Student: The target is an acyltransferase from Pseudomonadota: MEQTRVKGQRWVVSTQQEVRSAVIEVAREARRRVSIFTHDLESGIYDDPDFLEVIKHLVLSQAYARVRVLIAAPNRAIKNGNAFVNLGRRLNTYIEFRHVREDLRTHPEAFCIADETALVYRLQADRWEGIADTYEPGVSKHYGSMFDEIWQASEVELEFRQLGI

The starting minibinder is: SEELKEEIYSMLSNLIMNAEEMSLEEKRELGRKIADAIREYARREDPRKAATAALYLKFPIKVVKEINEEVGEELEEALEELEEAAQ

Predicted structure:
Amino acid sequence: MEQTRVKGQRWVVSTQQEVRSAVIEVAREARRRVSIFTHDLESGIYDDPDFLEVIKHLVLSQAYARVRVLIAAPNRAIKNGNAFVNLGRRLNTYIEFRHVREDLRTHPEAFCIADETALVYRLQADRWEGIADTYEPGVSKHYGSMFDEIWQASEVELEFRQLGI
Amino acid sequence: SEELKEEIYSMLSNLIMNAEEMSLEEKRELGRKIADAIREYARREDPRKAATAALYLKFPIKVVKEINEEVGEELEEALEELEEAAQ
């Protein structure tokens, strides 16, 4: 019997609360990797306690799990502090933040990808409108590949490792 | 205009996220609409706005090309026209 493609649950998000809930649901699907492309860590999303508990559970329960975060404009998180950055410092073997390379910082997109199979995707990072899907491996793989290319070209965000210097 | 730019982004997001559920003809039609809107934007806007839009569209159009080569190539052609207008 030929294996058919399985569709996950897909839904539209249009508010901060809906984006937060979708990111938590998608991150909960992860078994190995969470990759986050974000403008500024988006207060109310990636510093939410329920999201951080999902991330902590992943990296403490899966030896090869990795959480990678690309940030276009880290200044707000640096200035105001951010609980995700604090978690990342404590778990720096598993969680890494990089500043998007300067010539790539104008990408308007925001997304959170779990295992190249689930994602929350917004073409315009300054808007809440987007689409979430708990099983969309085609699109997730394509944006995962884009993430990996930018990741390799980007440098560790030193302000998130050197607080207190 | 701002309205045309937002329309382009909305249609492009729809294509990327829903292509697997669209018939080939639906994908072609939506791709044609996006390409026409990009070309209209290139005709109407000044070079600085065209340059900014071209930067924003490059990556999503690459994703479309990987999803469906024919539709992606049509969008890539429109992107090239936008890039020419940006000069």

Tutor: All the structures and outcomes here are computed predictions, with no binding measurements behind them.

Student: What happens if the binder changes tyrosine 9 to phenylalanine, serine 10 to alanine, glutamate 20 to serine and proline 60 to serine?

Tutor: It comes out behind in the prediction. Position 60 is in helix 3, the others in helix 1. Neither this variant nor the start is placed reliably on the target, so contacts cannot explain the difference.

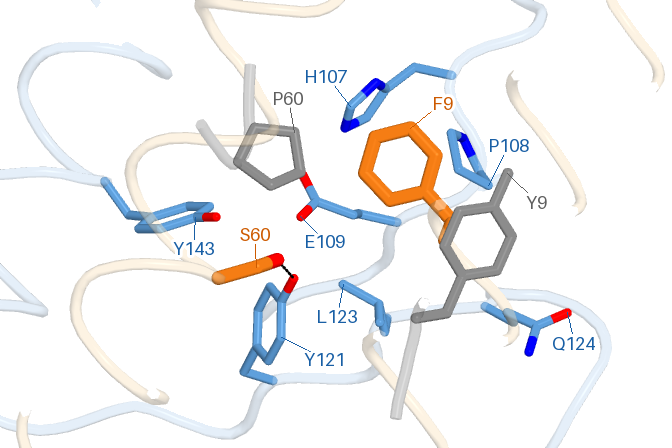
Tyrosine 9 to phenylalanine and proline 60 to serine (old gray, new orange), with target His107, Pro108, Leu123 and Gln124 in blue. In every panel, a dashed line is a polar contact in that particular model; the text counts only contacts that most of the models share.

Student: And glutamate 20 to aspartate, tyrosine 56 to arginine, phenylalanine 59 to histidine and proline 60 to glutamine?

Tutor: That also falls behind the start. Helix 3 becomes more polar, and the binder's placement stays uncertain.

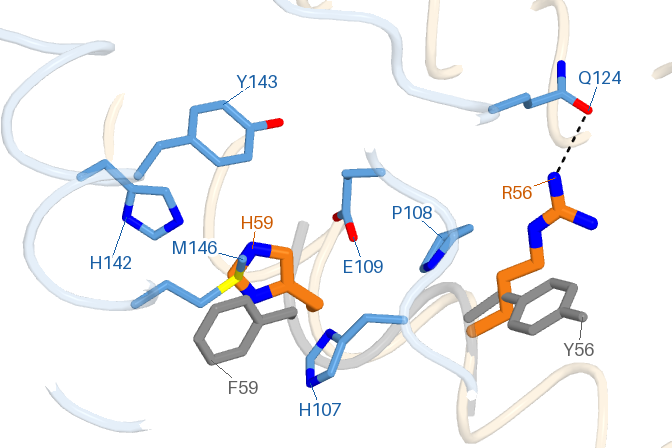
Phenylalanine 59 to histidine and tyrosine 56 to arginine, with target Pro108, His142 and Tyr143.

Student: What about phenylalanine 59 to histidine with isoleucine 67 to valine?

Tutor: The start stays ahead. Both changes trim hydrophobic surface from helix 3, but there is no dependable interface to interpret.

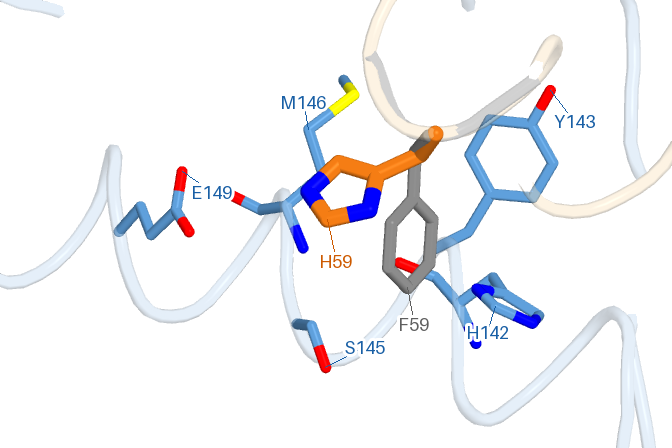
Phenylalanine 59 to histidine, old binder overlaid on the new pose, with target His142, Tyr143 and Met146.

Student: Tyrosine 9 to methionine, glutamate 21 to glutamine, tyrosine 56 to serine and glutamate 66 to isoleucine?

Tutor: Behind again. Helices 1 and 3 each lose a ring and a negative charge, without settling on a site.

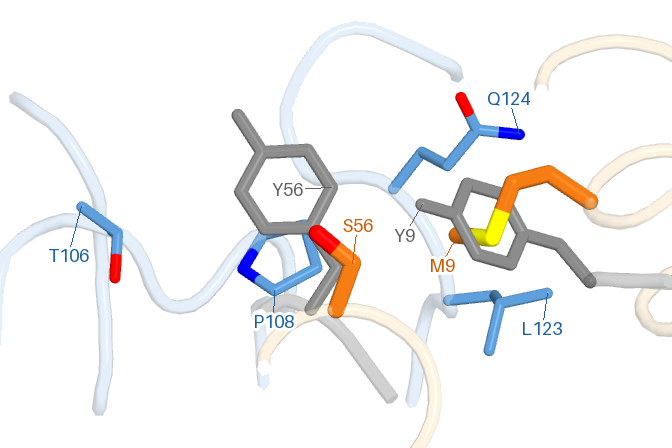
Tyrosine 56 to serine and tyrosine 9 to methionine, with target Thr106, Pro108, Leu123 and Gln124.

Student: How about tyrosine 56 to lysine and glutamate 66 to phenylalanine?

Tutor: This round ends behind too, so the start remains the working design. Helix 3 gains positive charge, but where it would dock is still unclear.

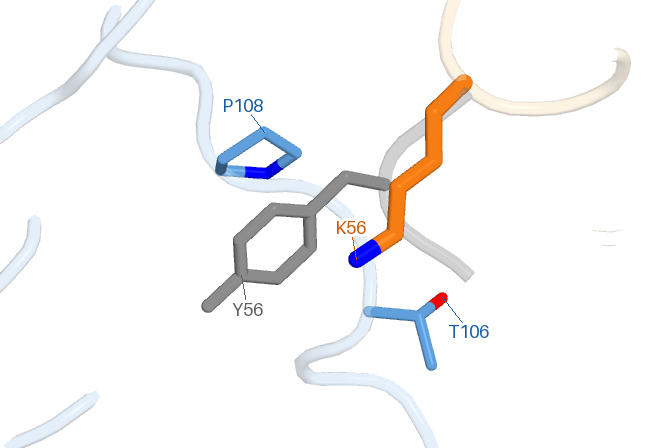
Tyrosine 56 to lysine, with target Thr106 and Pro108.

Student: And serine 13 to asparagine, glutamate 20 to glutamine, tyrosine 56 to glutamine and lysine 62 to tyrosine?

Tutor: That comes out far ahead in the prediction, and all four enter the working design. The binder now has a defined placement. On helix 1, Asn13 rests against target Leu123 and hydrogen-bonds to target Gln124, while Gln20 grazes target Arg10. On helix 3, Gln56 hydrogen-bonds to the backbone of target Thr106 and lies against target Pro108, and Tyr62 meets target His142. Neutral amides can both donate and accept hydrogen bonds, which may suit these target loops, though no single change can take the credit.

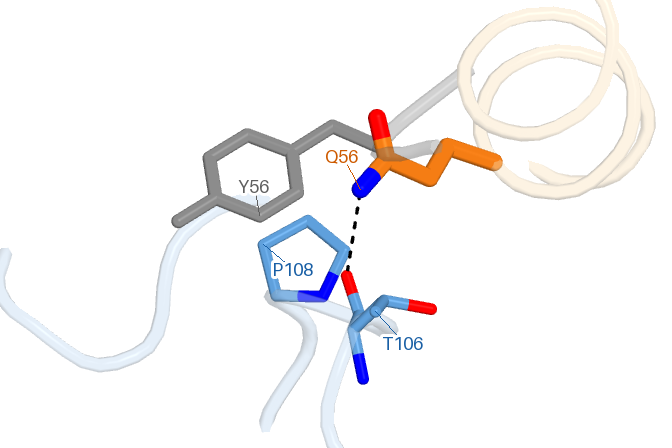
Tyrosine 56 to glutamine, with target Thr106 and Pro108.

Student: What of leucine 12 to tyrosine, leucine 55 to alanine, glutamine 56 to methionine and tyrosine 62 to valine?

Tutor: It drops far behind, and the placement becomes uncertain again. The two leucines had only brushed target Leu123 and His107. Methionine cannot reproduce the side-chain hydrogen bonding of Gln56, and valine has less reach toward target His142; either could contribute.

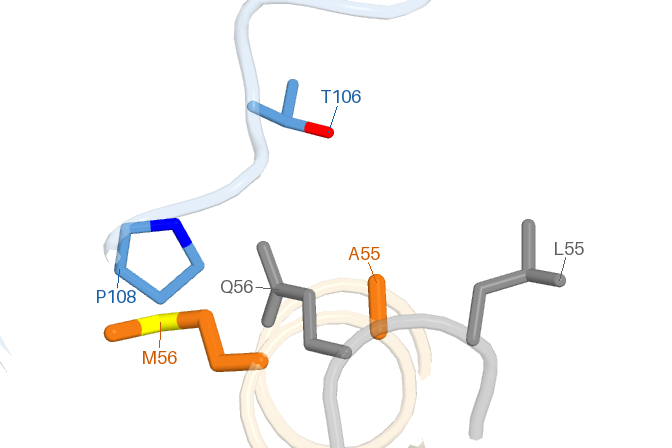
Glutamine 56 to methionine and leucine 55 to alanine, with target Thr106 and Pro108.

Student: Phenylalanine 59 to tyrosine, with tyrosine 62 to lysine?

Tutor: The pair comes out ahead and joins the working design. Tyr59 keeps an aromatic ring against target His142, Tyr143 and Met146, adding a hydroxyl and giving up the contact with target His107. The restored Lys62 still leans on target His142, so that contact needs no ring. Elsewhere, binder Glu66 gains contact with target Gly138 and His142, hydrogen-bonding to the latter, while binder Glu6 loses a salt bridge to target Arg127. Helix 3 may now fit the target's helix better.

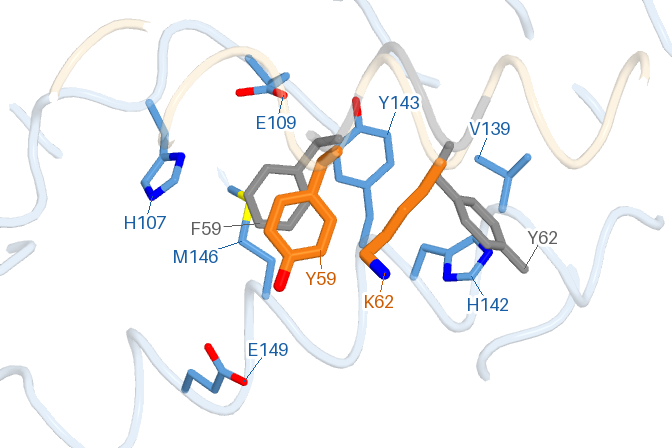
Phenylalanine 59 to tyrosine and tyrosine 62 to lysine, with target His142, Tyr143 and Met146.

Student: What about methionine 17 to histidine, alanine 19 to asparagine, glutamine 56 to serine and lysine 62 to asparagine?

Tutor: The prediction puts it far behind, docked differently. His17 keeps target Val12 and Glu129 but trades Ile131 for Gly130, and position 19 has no consistent contact either way. Ser56 leaves target Thr106 and Pro108 to hydrogen-bond with target Glu109 and, through its backbone, Tyr121 and Tyr143. Asn62 loses target His142. The longer original side chains may hold the better arrangement.

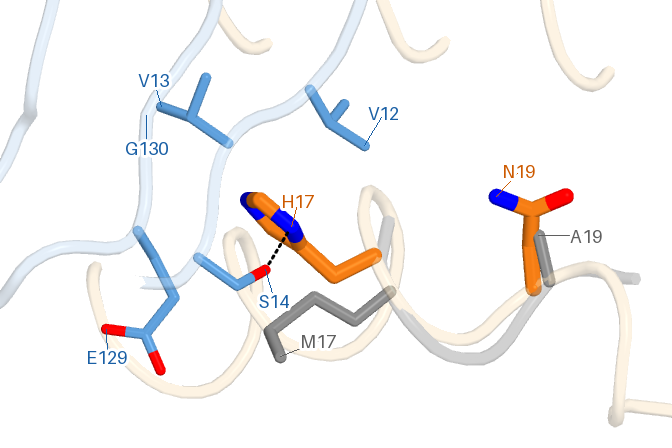
Methionine 17 to histidine and alanine 19 to asparagine, old binder overlaid on the new pose, with target Val12, Glu129 and Gly130.

Student: And glutamine 56 to lysine with tyrosine 59 to asparagine?

Tutor: That lands far behind. Lys56 only skims target Thr106, without the backbone bond. Asn59 hydrogen-bonds to target Glu109 and His142 but loses Met146, and binder Tyr9 comes away from target Pro108 and Leu123. The new polar bonds apparently cannot repay these losses.

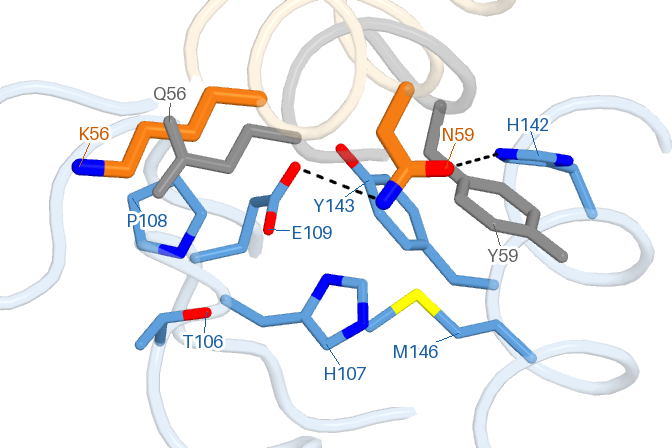
Tyrosine 59 to asparagine and glutamine 56 to lysine, with target Thr106, Glu109, His142 and Met146.

Student: Glutamate 6 to asparagine and glutamate 66 to aspartate?

Tutor: The working design stays far ahead. Both side chains shorten. On helix 1, Asn6 loses the hydrogen bond to target Gln124. Asp66 leaves target Gly138, Val139 and His142 for a salt bridge with target Arg10. The binder shifts, and its Ile16 loses target Arg10, Tyr121 and Leu123. Position 66 keeps its charge, so reach may be what matters there.

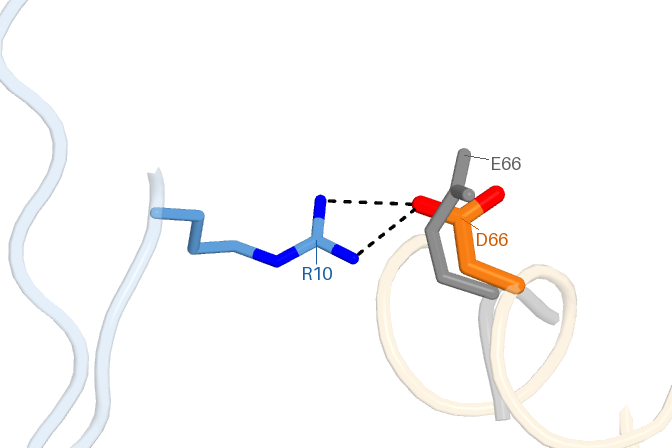
Glutamate 66 to aspartate, old binder overlaid on the new pose, with target Arg10.

Student: How do lysine 27 to arginine and proline 60 to valine fare?

Tutor: They finish far behind. Position 27, in helix 2, has no lasting target contact with either residue. Val60 keeps proline's contact with target Leu123 and adds Tyr121, while binder Glu66 loses target Val139. Those small differences don't explain so large a drop.

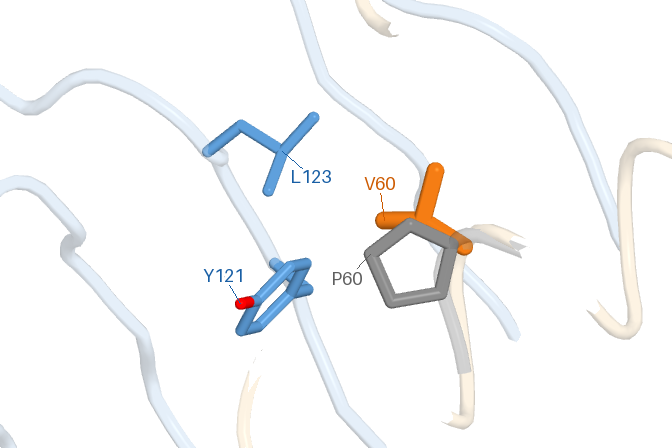
Proline 60 to valine, old binder overlaid on the new pose, with target Tyr121 and Leu123.

Student: What about tyrosine 9 to arginine and lysine 62 to alanine?

Tutor: Far behind, in another orientation. The Tyr9 ring had covered target Pro108, Leu123 and Gln124; Arg9 instead forms a salt bridge with target Glu109. Ala62 loses target His142 and only brushes target Arg10, Val12 and Ile131. A charge pair seems a poor exchange for that packing.

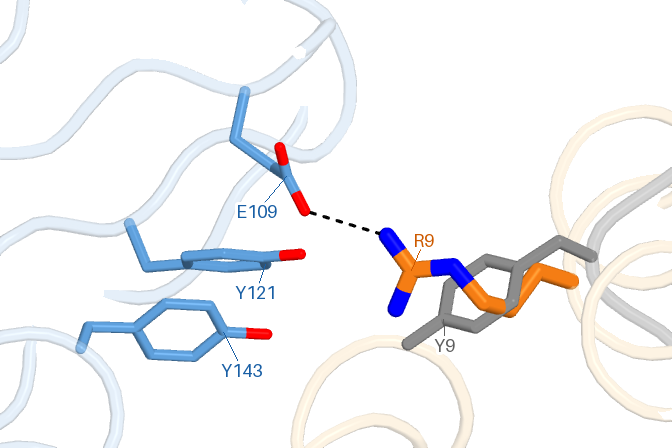
Tyrosine 9 to arginine, old binder overlaid on the new pose, with target Glu109, Tyr121 and Tyr143.

Student: And glutamate 6 to histidine alongside tyrosine 9 to arginine?

Tutor: This too comes out far behind. Arg9 keeps target Pro108 but hydrogen-bonds to the backbone of target Leu123 instead of packing against that residue. His6 hardly reaches target Gln124, and binder Asn13 also loses its bond there. Both Arg9 rounds suggest a ring suits this spot, though neither isolates the change.

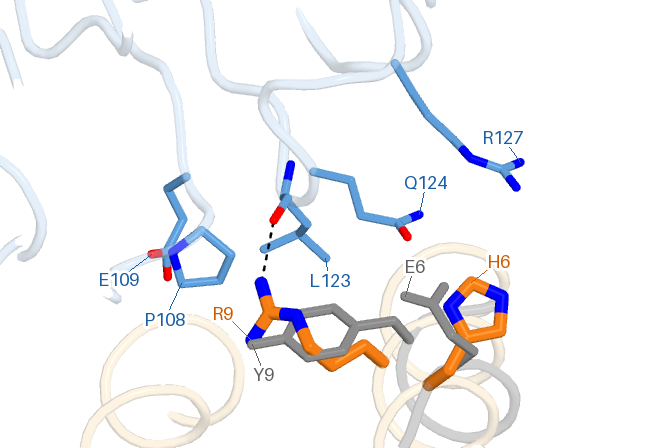
Tyrosine 9 to arginine and glutamate 6 to histidine, with target Pro108, Leu123, Gln124 and Arg127.

Student: Proline 60 to methionine with glutamate 66 to aspartate?

Tutor: It falls far behind in the prediction. Met60 keeps target Leu123 and adds Ile131, but the binder shifts and Asp66 again pairs with target Arg10. Binder Glu6 loses its bond to target Gln124, and binder Ile16 loses target Arg10 and Tyr121. Both Asp66 variants shift, which casts suspicion on aspartate without proving it responsible.

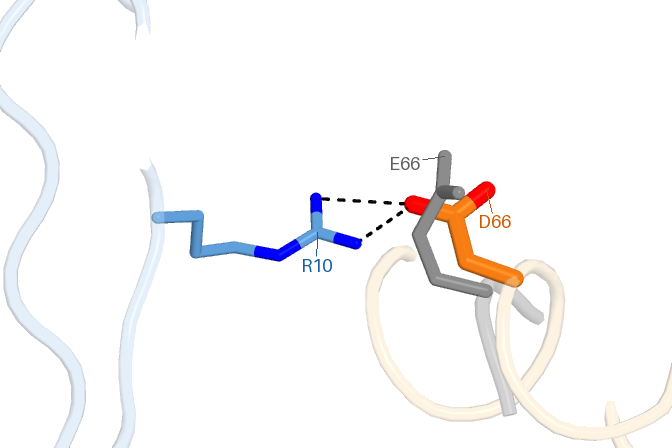
Glutamate 66 to aspartate, old binder overlaid on the new pose, with target Arg10.

Student: Which design is best overall?

Tutor: The one carrying serine 13 to asparagine, glutamate 20 to glutamine, tyrosine 56 to glutamine and phenylalanine 59 to tyrosine. It comes out far ahead of the start, with a confidently predicted interface: SEELKEEIYSMLNNLIMNAQEMSLEEKRELGRKIADAIREYARREDPRKAATAALQLKYPIKVVKEINEEVGEELEEALEELEEAAQ

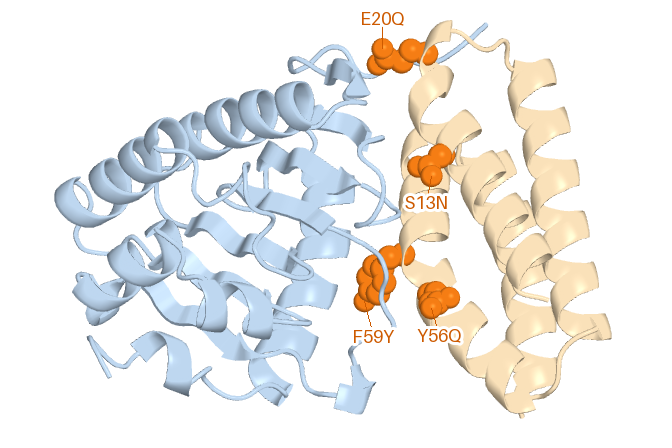
The final complex, target pale blue and binder pale orange, with side chains that differ from the start as orange spheres.

Student: So what does this target want from a binder?

Tutor: The predictions favor hydrophobic packing edged with hydrogen bonds. On binder helix 1, that means aromatic Tyr9 over target Pro108 and Leu123, nonpolar Ile16 and Met17 against the target's strands, polar Glu6 and Asn13 bonding to target Gln124, and Gln20 beside target Arg10.

On helix 3, they favor the Gln56 amide at the backbone of target Thr106, compact Pro60 on target Leu123, and nonpolar Val63 against target Tyr121, Val139 and Tyr143. The binder's aromatic Tyr59 and long Lys62 and Glu66 gather around target His142.

They disfavor designs that lose the rings at 9 or 59, replace Gln56 or Pro60, or shorten Glu66, even when new salt bridges or hydrogen bonds appear. Since the changes all come in groups, each preference remains an inference.